User: The target is a protein dehydratase from Gammaproteobacteria, possibly one domain of it: MMTIDFKDNDALQSLVTSDFSDWSGSFTIDQQLISDFAEMTGDDMWMHVDEEKCAKESPYGCTIAHGFLILSLLPKMPNEKSLIGDISGYSFMMNYGSDRLRFSGAVTVGSTIHSRSRIKAIEVTEKNTRITLEQHVHVVGEERPALIYELTMVLM

The starting design is an 86-residue minibinder: SELEVLKKHAIKQLKLDLLWAMKTQDIDDPEYMEELLDEFAEEAQEIMDNNDEEEAEDKALDLKGDYLVKFLEKNGVNPANYTSPY

This is the structural model for those sequences.
């Protein structure tokens, strides 16, 4: 398999695209998962954990997942082909952070979610290479994402 | 179009947020909610007409926040005391 050196700016720019990947494998969210996350984080507001109250009083008609739970579930929805798998020559990869995270829709209990991603930008410097990976999470069948996340990865 | 889908989604999301505000803050003001949704739709259309998709997404989210604040303040709720369901 031919790979692209992480410092080869001209070759790396060929990976930057406005086109999103194929959909990831899907993942179905159940109430036990939401309730476990609520206990672990302390965010146990009734919209996440009280199924009976949500059925009666929530405009969603059921419980909803925390936005941060959806973000944390991205490793359960990996791209079939790694978007950075063709890049080589680095010794370390760091999850640096993010400049853009949007909770653009709710994910109700029982929903099946999947993701797609694109390399939005690559910046090569003397010391490292910064990759902006734009990731969208959708409830399967929904045209608009429930979560938009721009991950900055640093290769060095 | 993708911008038309985005606008419809933004309107739906504001409505859900306003319904959520009514439930959690003991507000009973569906008439003002409908008034705000109509105003939001007009202003959201201007956003969609003048911006690419990424910029329109961010501006529509900001606008949704502005309309949520309007709703809370009209109903006597300090926005600092409001917690989003997300």
């Amino acid at each position: 398999m031919m790979t692209i050196d992480f410092k080869d700016n001209d070759a790396l720019q060929s990976l930057v695209t406005s086109d999103f990947s194929d959909w990831s494998g899907s993942f179905t969210i159940d109430q036990q998962l939401i309730s476990d996350f609520a206990e672990m984080t302390g965010d146990d507001m009734w919209m996440h954990v009280d199924e009976e109250k949500c059925a009666k009083e929530s405009p969603y008609g059921c419980t909803i997942a925390h936005g941060f739970l959806i973000l944390s579930l991205l490793p359960k929805m990996p791209n079939e082909k790694s978007l950075i798998g063709d890049i080589s020559g680095y010794s370390f990869m760091m999850n640096y952070g993010s400049d853009r995270l949007r909770f653009s829709g709710a994910v109700t209990v029982g929903s099946t979610i999947h993701s797609r991603s694109r390399i939005k930008a690559i910046e090569v410097t003397e010391k490292n290479t910064r990759i902006t990976l734009e990731q969208h999470v959708h409830v399967v069948g929904e045209e608009r994402p429930a979560l938009i996340y721009e991950l900055t990865m640093v290769l060095m | 179009s993708e911008l038309e889908v985005l606008k419809k989604h933004a309107i739906k999301q504001l409505k859900l947020d306003l319904l959520w505000a009514m439930k959690t803050q003991d507000i009973d003001d569906p008439e003002y909610m409908e008034e705000l949704l109509d105003e939001f739709a007009e202003e959201a259309q201007e956003i969609m007409d003048n911006n690419d998709e990424e910029e329109a997404e961010d501006k529509a989210l900001d606008l949704k926040g502005d309309y949520l604040v309007k709703f809370l303040e009209k109903n006597g709720v300090n926005p600092a005391n409001y917690t989003s369901p997300y």

How does it sit?

Model: All structures and binding outcomes here are computed, with no experiments behind them. The binder's first helix runs from target R144 to a patch around W46, M47, P59 and Y60. Its third helix presents acidic side chains to target R100, R102, K120 and R144, and its tail reaches target F103, G105 and A106.

User: Binder L6 packs on target R144, E54 pairs with target R100 and K120, and binder E57 pairs with R144 and touches target I148. Is L6T+E54I+E57D predicted to bind more strongly, more weakly or the same?

Model: More weakly, with no reliable pose. Lost packing or charge pairing could be responsible, but the substitutions cannot be separated.

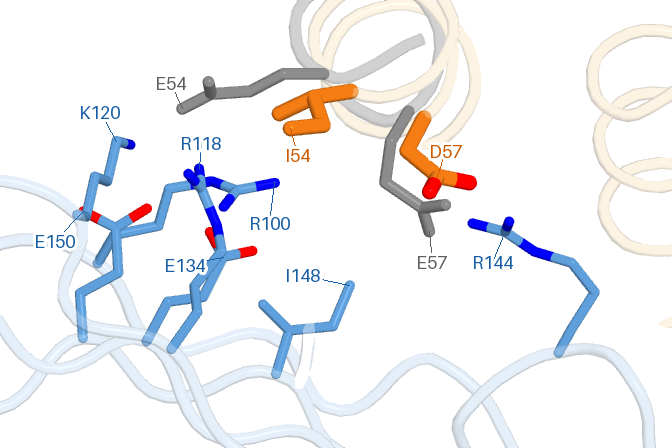
E54I+E57D overlaid on the earlier pose near target R100, K120 and R144, with old side chains gray, new ones orange and target residues blue. Here and below, any dashes link polar atoms that lie close in one sampled model; a bond that most other predictions lack is treated as absent in the text.

User: Binder D58, in the third helix, forms salt bridges with target R100 and R102. Is D58P modelled as tighter or looser?

Model: Far looser, and its placement is uncertain. Proline removes the charge and probably disturbs the helix too.

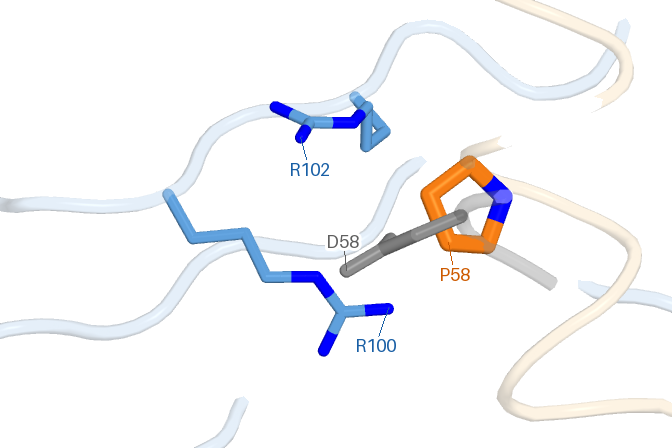
D58P beside target R100 and R102.

User: Binder V5 touches target E143 and R144, K23 touches target E57, and P85 touches target M47. Is V5E+K23E+P85F a better, worse or equivalent predicted binder?

Model: Far worse, without a dependable pose. Both new glutamates would face target glutamates, so repulsion is plausible, though the bulky phenylalanine may contribute.

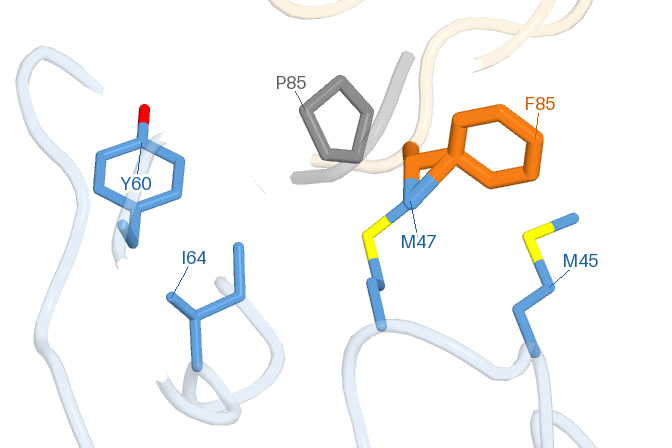
P85F near target M45, M47, Y60 and I64.

User: Binder E57 pairs with target R144 and rests on I148. True or false: E57S leaves predicted binding about equal?

Model: False; it improves, and this becomes the current lead. Serine only grazes those residues, so that salt bridge is dispensable. Removing a charge near binder E53, E54 and D58 may ease electrostatic crowding.

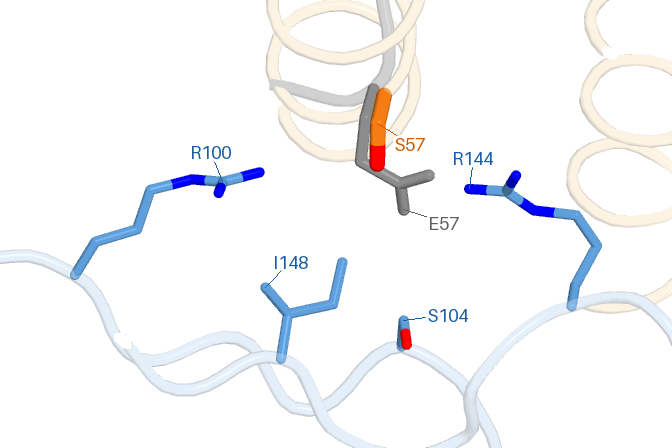
E57S near target R144 and I148.

User: Binder Y86 packs on target G105 and A106 and makes a backbone hydrogen bond to G67; binder D38 and Y82 have no lasting contacts. Does predicted binding rise with D38E+Y82H+Y86I?

Model: Yes, and all three carry forward. I86 packs on target F103, G105 and A106, though the hydrogen bond is absent here. A branched hydrophobic side chain may suit that spot, but E38 and H82 could help indirectly.

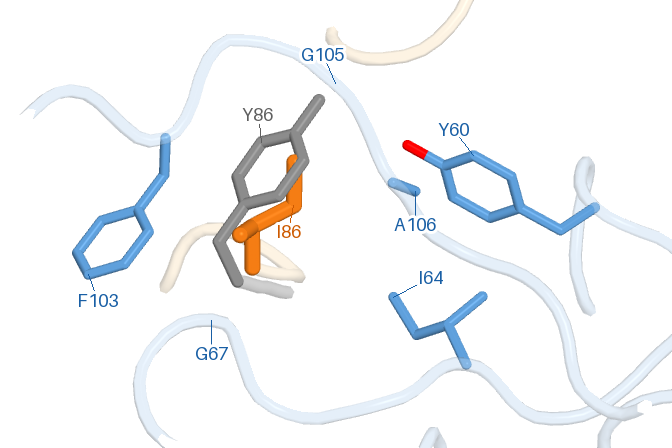
Y86I near target G67, F103, G105 and A106.

User: Binder W20 lies on target W46, M47 and P59, T24 brushes W46, and binder A80 has no steady partner. Is W20F+T24S+A80D predicted stronger, weaker or unchanged?

Model: Stronger, making it the current lead. F20 keeps target W46 and M47, while S24 and D80 hold no contacts. The smaller ring may fit more comfortably, although the contacts show no obvious gain.

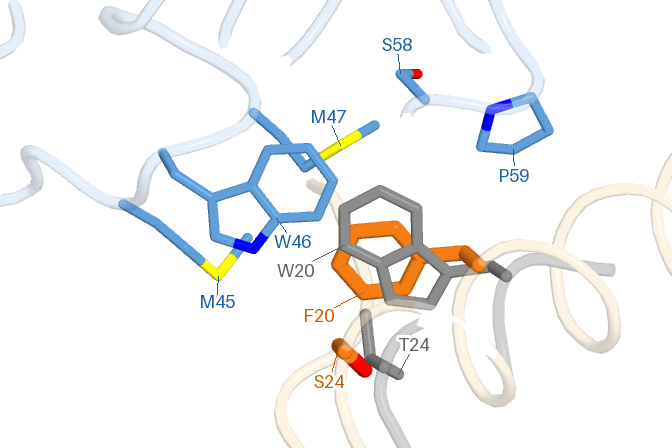
W20F+T24S near target W46, M47 and P59.

User: Binder A10, Q25 and G65 make no steady target contacts. Is A10S+Q25E+G65A modelled as tighter or looser?

Model: Neither; predicted affinity roughly matches the current lead, which stays. The replacements don't engage the target either.

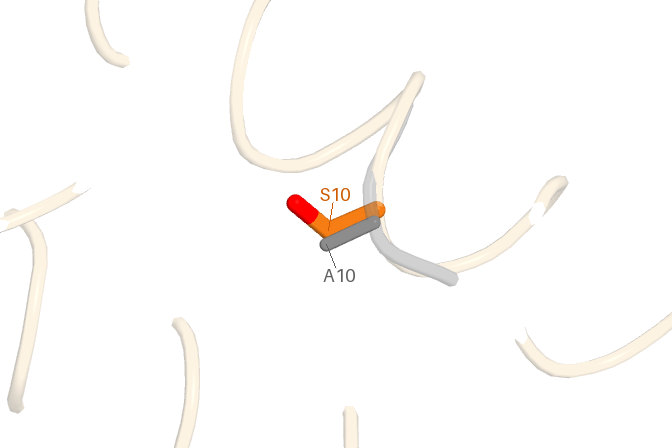
A10S, with no target residue close enough to draw.

User: And Q25E alone, at that noncontacting first-helix position: better, worse or equivalent?

Model: Equivalent in the prediction, so it is not kept. The glutamate finds no partner, which probably explains the tolerance.

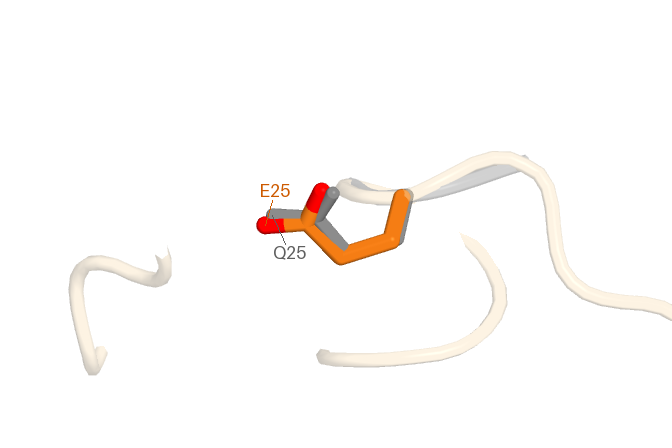
Q25E, with no target residue within drawing range.

User: Binder L6, H9 and E53 all meet target R144, and H9 also hydrogen-bonds to the backbone of target S104. True or false: L6E+H9T+E53Y is predicted to bind about as well as the current lead?

Model: False; it is far worse, with no trustworthy pose. Changing the packing, hydrogen bond and salt bridge together probably dismantles the hold around R144.

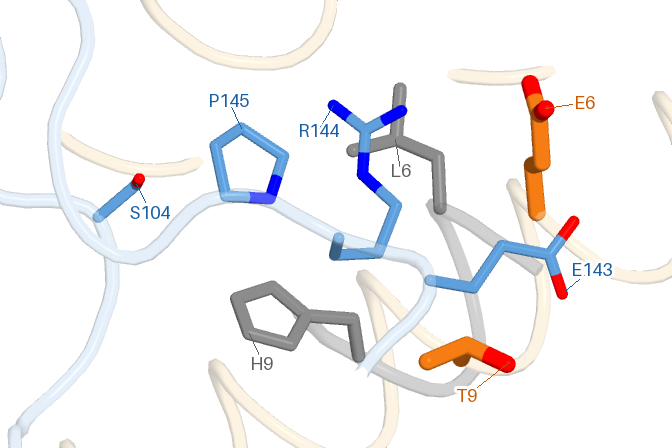
L6E+H9T overlaid on the earlier pose near target S104, E143 and R144.

User: Binder A10, in the first helix, has no lasting target contact. Does predicted binding rise with A10S alone?

Model: No, it falls sharply, and the pose becomes uncertain. Contacts don't explain this. Serine favors helices less than alanine, but it was tolerated alongside Q25E+G65A, so any penalty seems to depend on context.

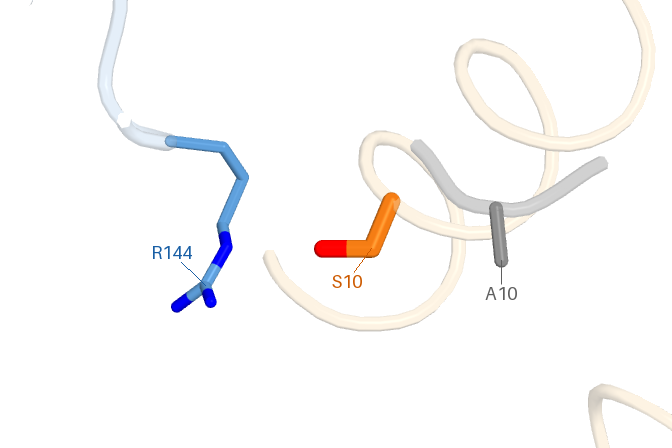
A10S overlaid on the earlier pose near target R144.

User: Binder L6 rests on target R144, L16 on target P59 and Y60, and binder S24 has no steady partner. Is L6F+L16V+S24A predicted stronger, weaker or unchanged?

Model: Much weaker, with no convincing placement. Valine may fall short of the patch, or phenylalanine may crowd R144. Every variant replacing L6 has lost ground, though always with other substitutions present.

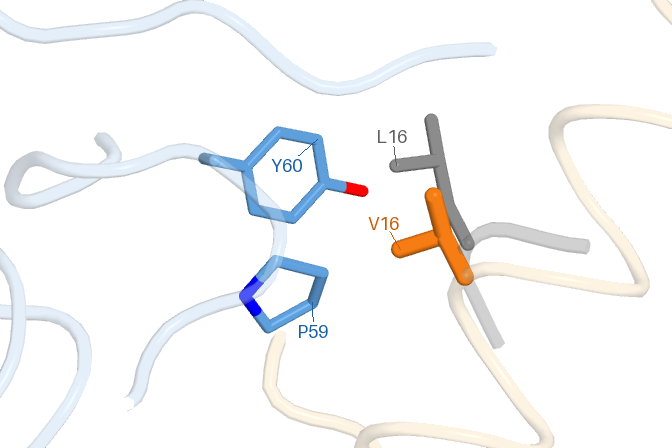
L16V beside target P59 and Y60.

User: Binder S24, Q25 and L68 all lack steady target contacts. Is S24Y+Q25E+L68V modelled as tighter or looser?

Model: Tighter, and it becomes the current lead. Y24 packs on target W46, while E25 and V68 stay out of contact; binder T83 and P85 release target M45 and M47. The new aromatic packing is the likeliest cause, since Q25E alone was neutral, but L68V may contribute.

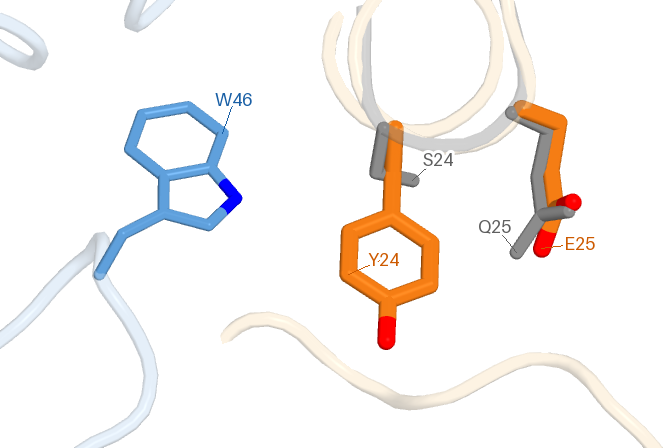
S24Y+Q25E near target W46.

User: Binder L19 packs on target P59, D58 pairs with target R100 and R102, and binder S84 skims target M45. Is L19R+D58A+S84E a better, worse or equivalent predicted binder?

Model: Far worse, and no pose is reliable. Alanine cannot pair with the arginines, and the new charges would sit by nonpolar residues; either could be costly.

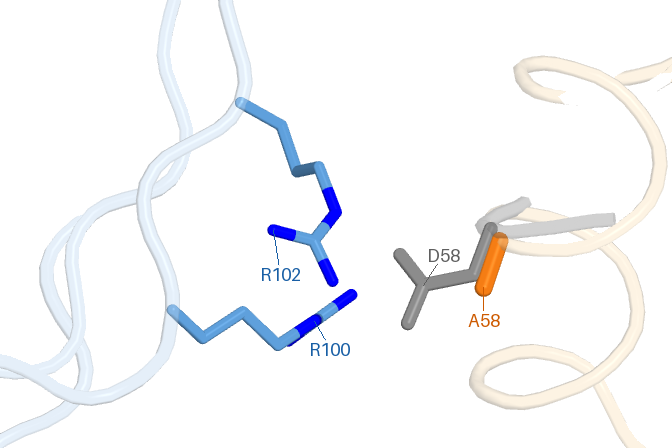
D58A overlaid on the earlier pose beside target R100 and R102.

User: Binder F20 now covers target M45, W46, M47 and P59. Binder Q13 grazes target S104 through A106, and S84 grazes M45. True or false: Q13H+F20L+S84D leaves predicted binding about equal?

Model: False; it is far worse. L20 loses target M45, which D84 barely reaches. H13 packs on target G105, while binder I86 loses both G105 and the G67 backbone hydrogen bond it had regained. New contacts elsewhere, including binder Y24 with target M47, don't compensate. The missing ring or a disturbed tail could be responsible.

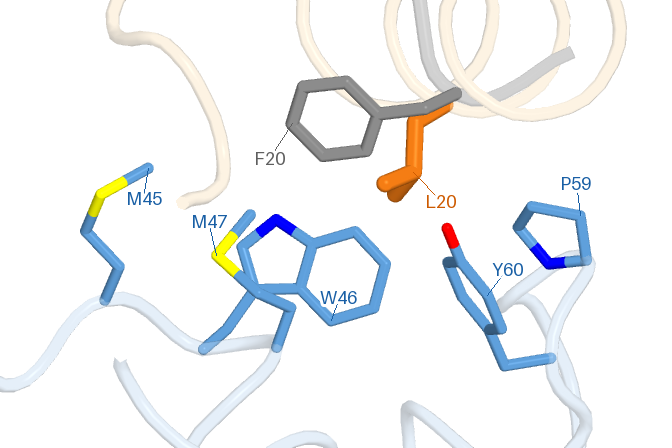
F20L near target M45, W46, M47 and P59.

User: Binder D58 bridges target R100 and R102. Does predicted binding rise with D58S?

Model: No, it falls sharply. Serine hardly reaches R102, and a new salt bridge from binder E54 to R100 doesn't rescue it. With proline and the alanine-containing variant also faring badly, the negative charge here appears essential.

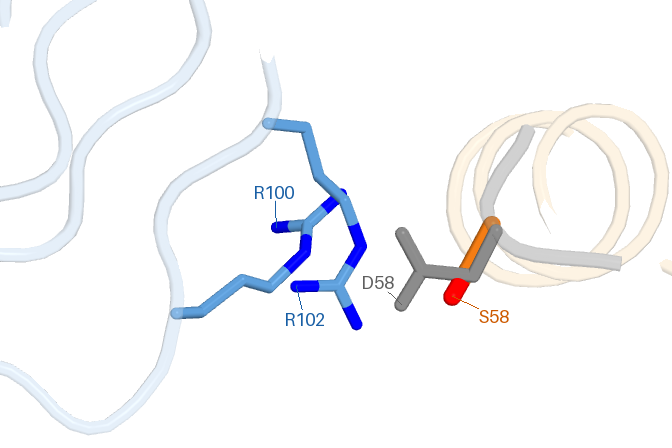
D58S beside target R100 and R102.

User: Which design is best overall, and what does this target want?

Model: The best comes from the S24Y+Q25E+L68V step, with a confidently modelled interface and far better predicted binding than the start. It carries W20F+T24Y+Q25E+D38E+E57S+L68V+A80D+Y82H+Y86I: SELEVLKKHAIKQLKLDLLFAMKYEDIDDPEYMEELLEEFAEEAQEIMDNNDEEEASDKALDLKGDYVVKFLEKNGVNPDNHTSPI

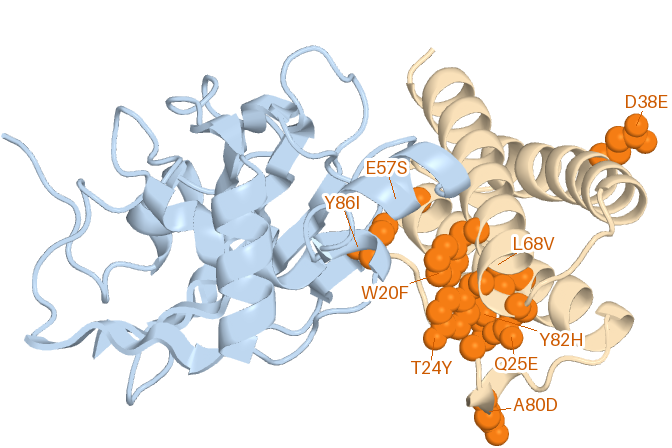
The final complex, with the target pale blue, the binder pale orange and side chains that differ from the start as orange spheres.

The predictions most clearly favor aspartate at binder position 58, facing target R100 and R102, and small, neutral serine over glutamate at binder position 57.

Combined substitutions give less certain support to the rest. They favor aromatics at binder positions 20 and 24 against target W46, leucines at 16 and 19 against target P59, and isoleucine at 86 against target F103, G105 and A106. They also favor keeping binder V5, L6, H9 and E53 around target R144, and binder E54 by target K120.

The predictions argue against neutralizing binder D58, placing acids opposite target E57 or E143, and assuming that a noncontacting position such as binder A10 is free to change.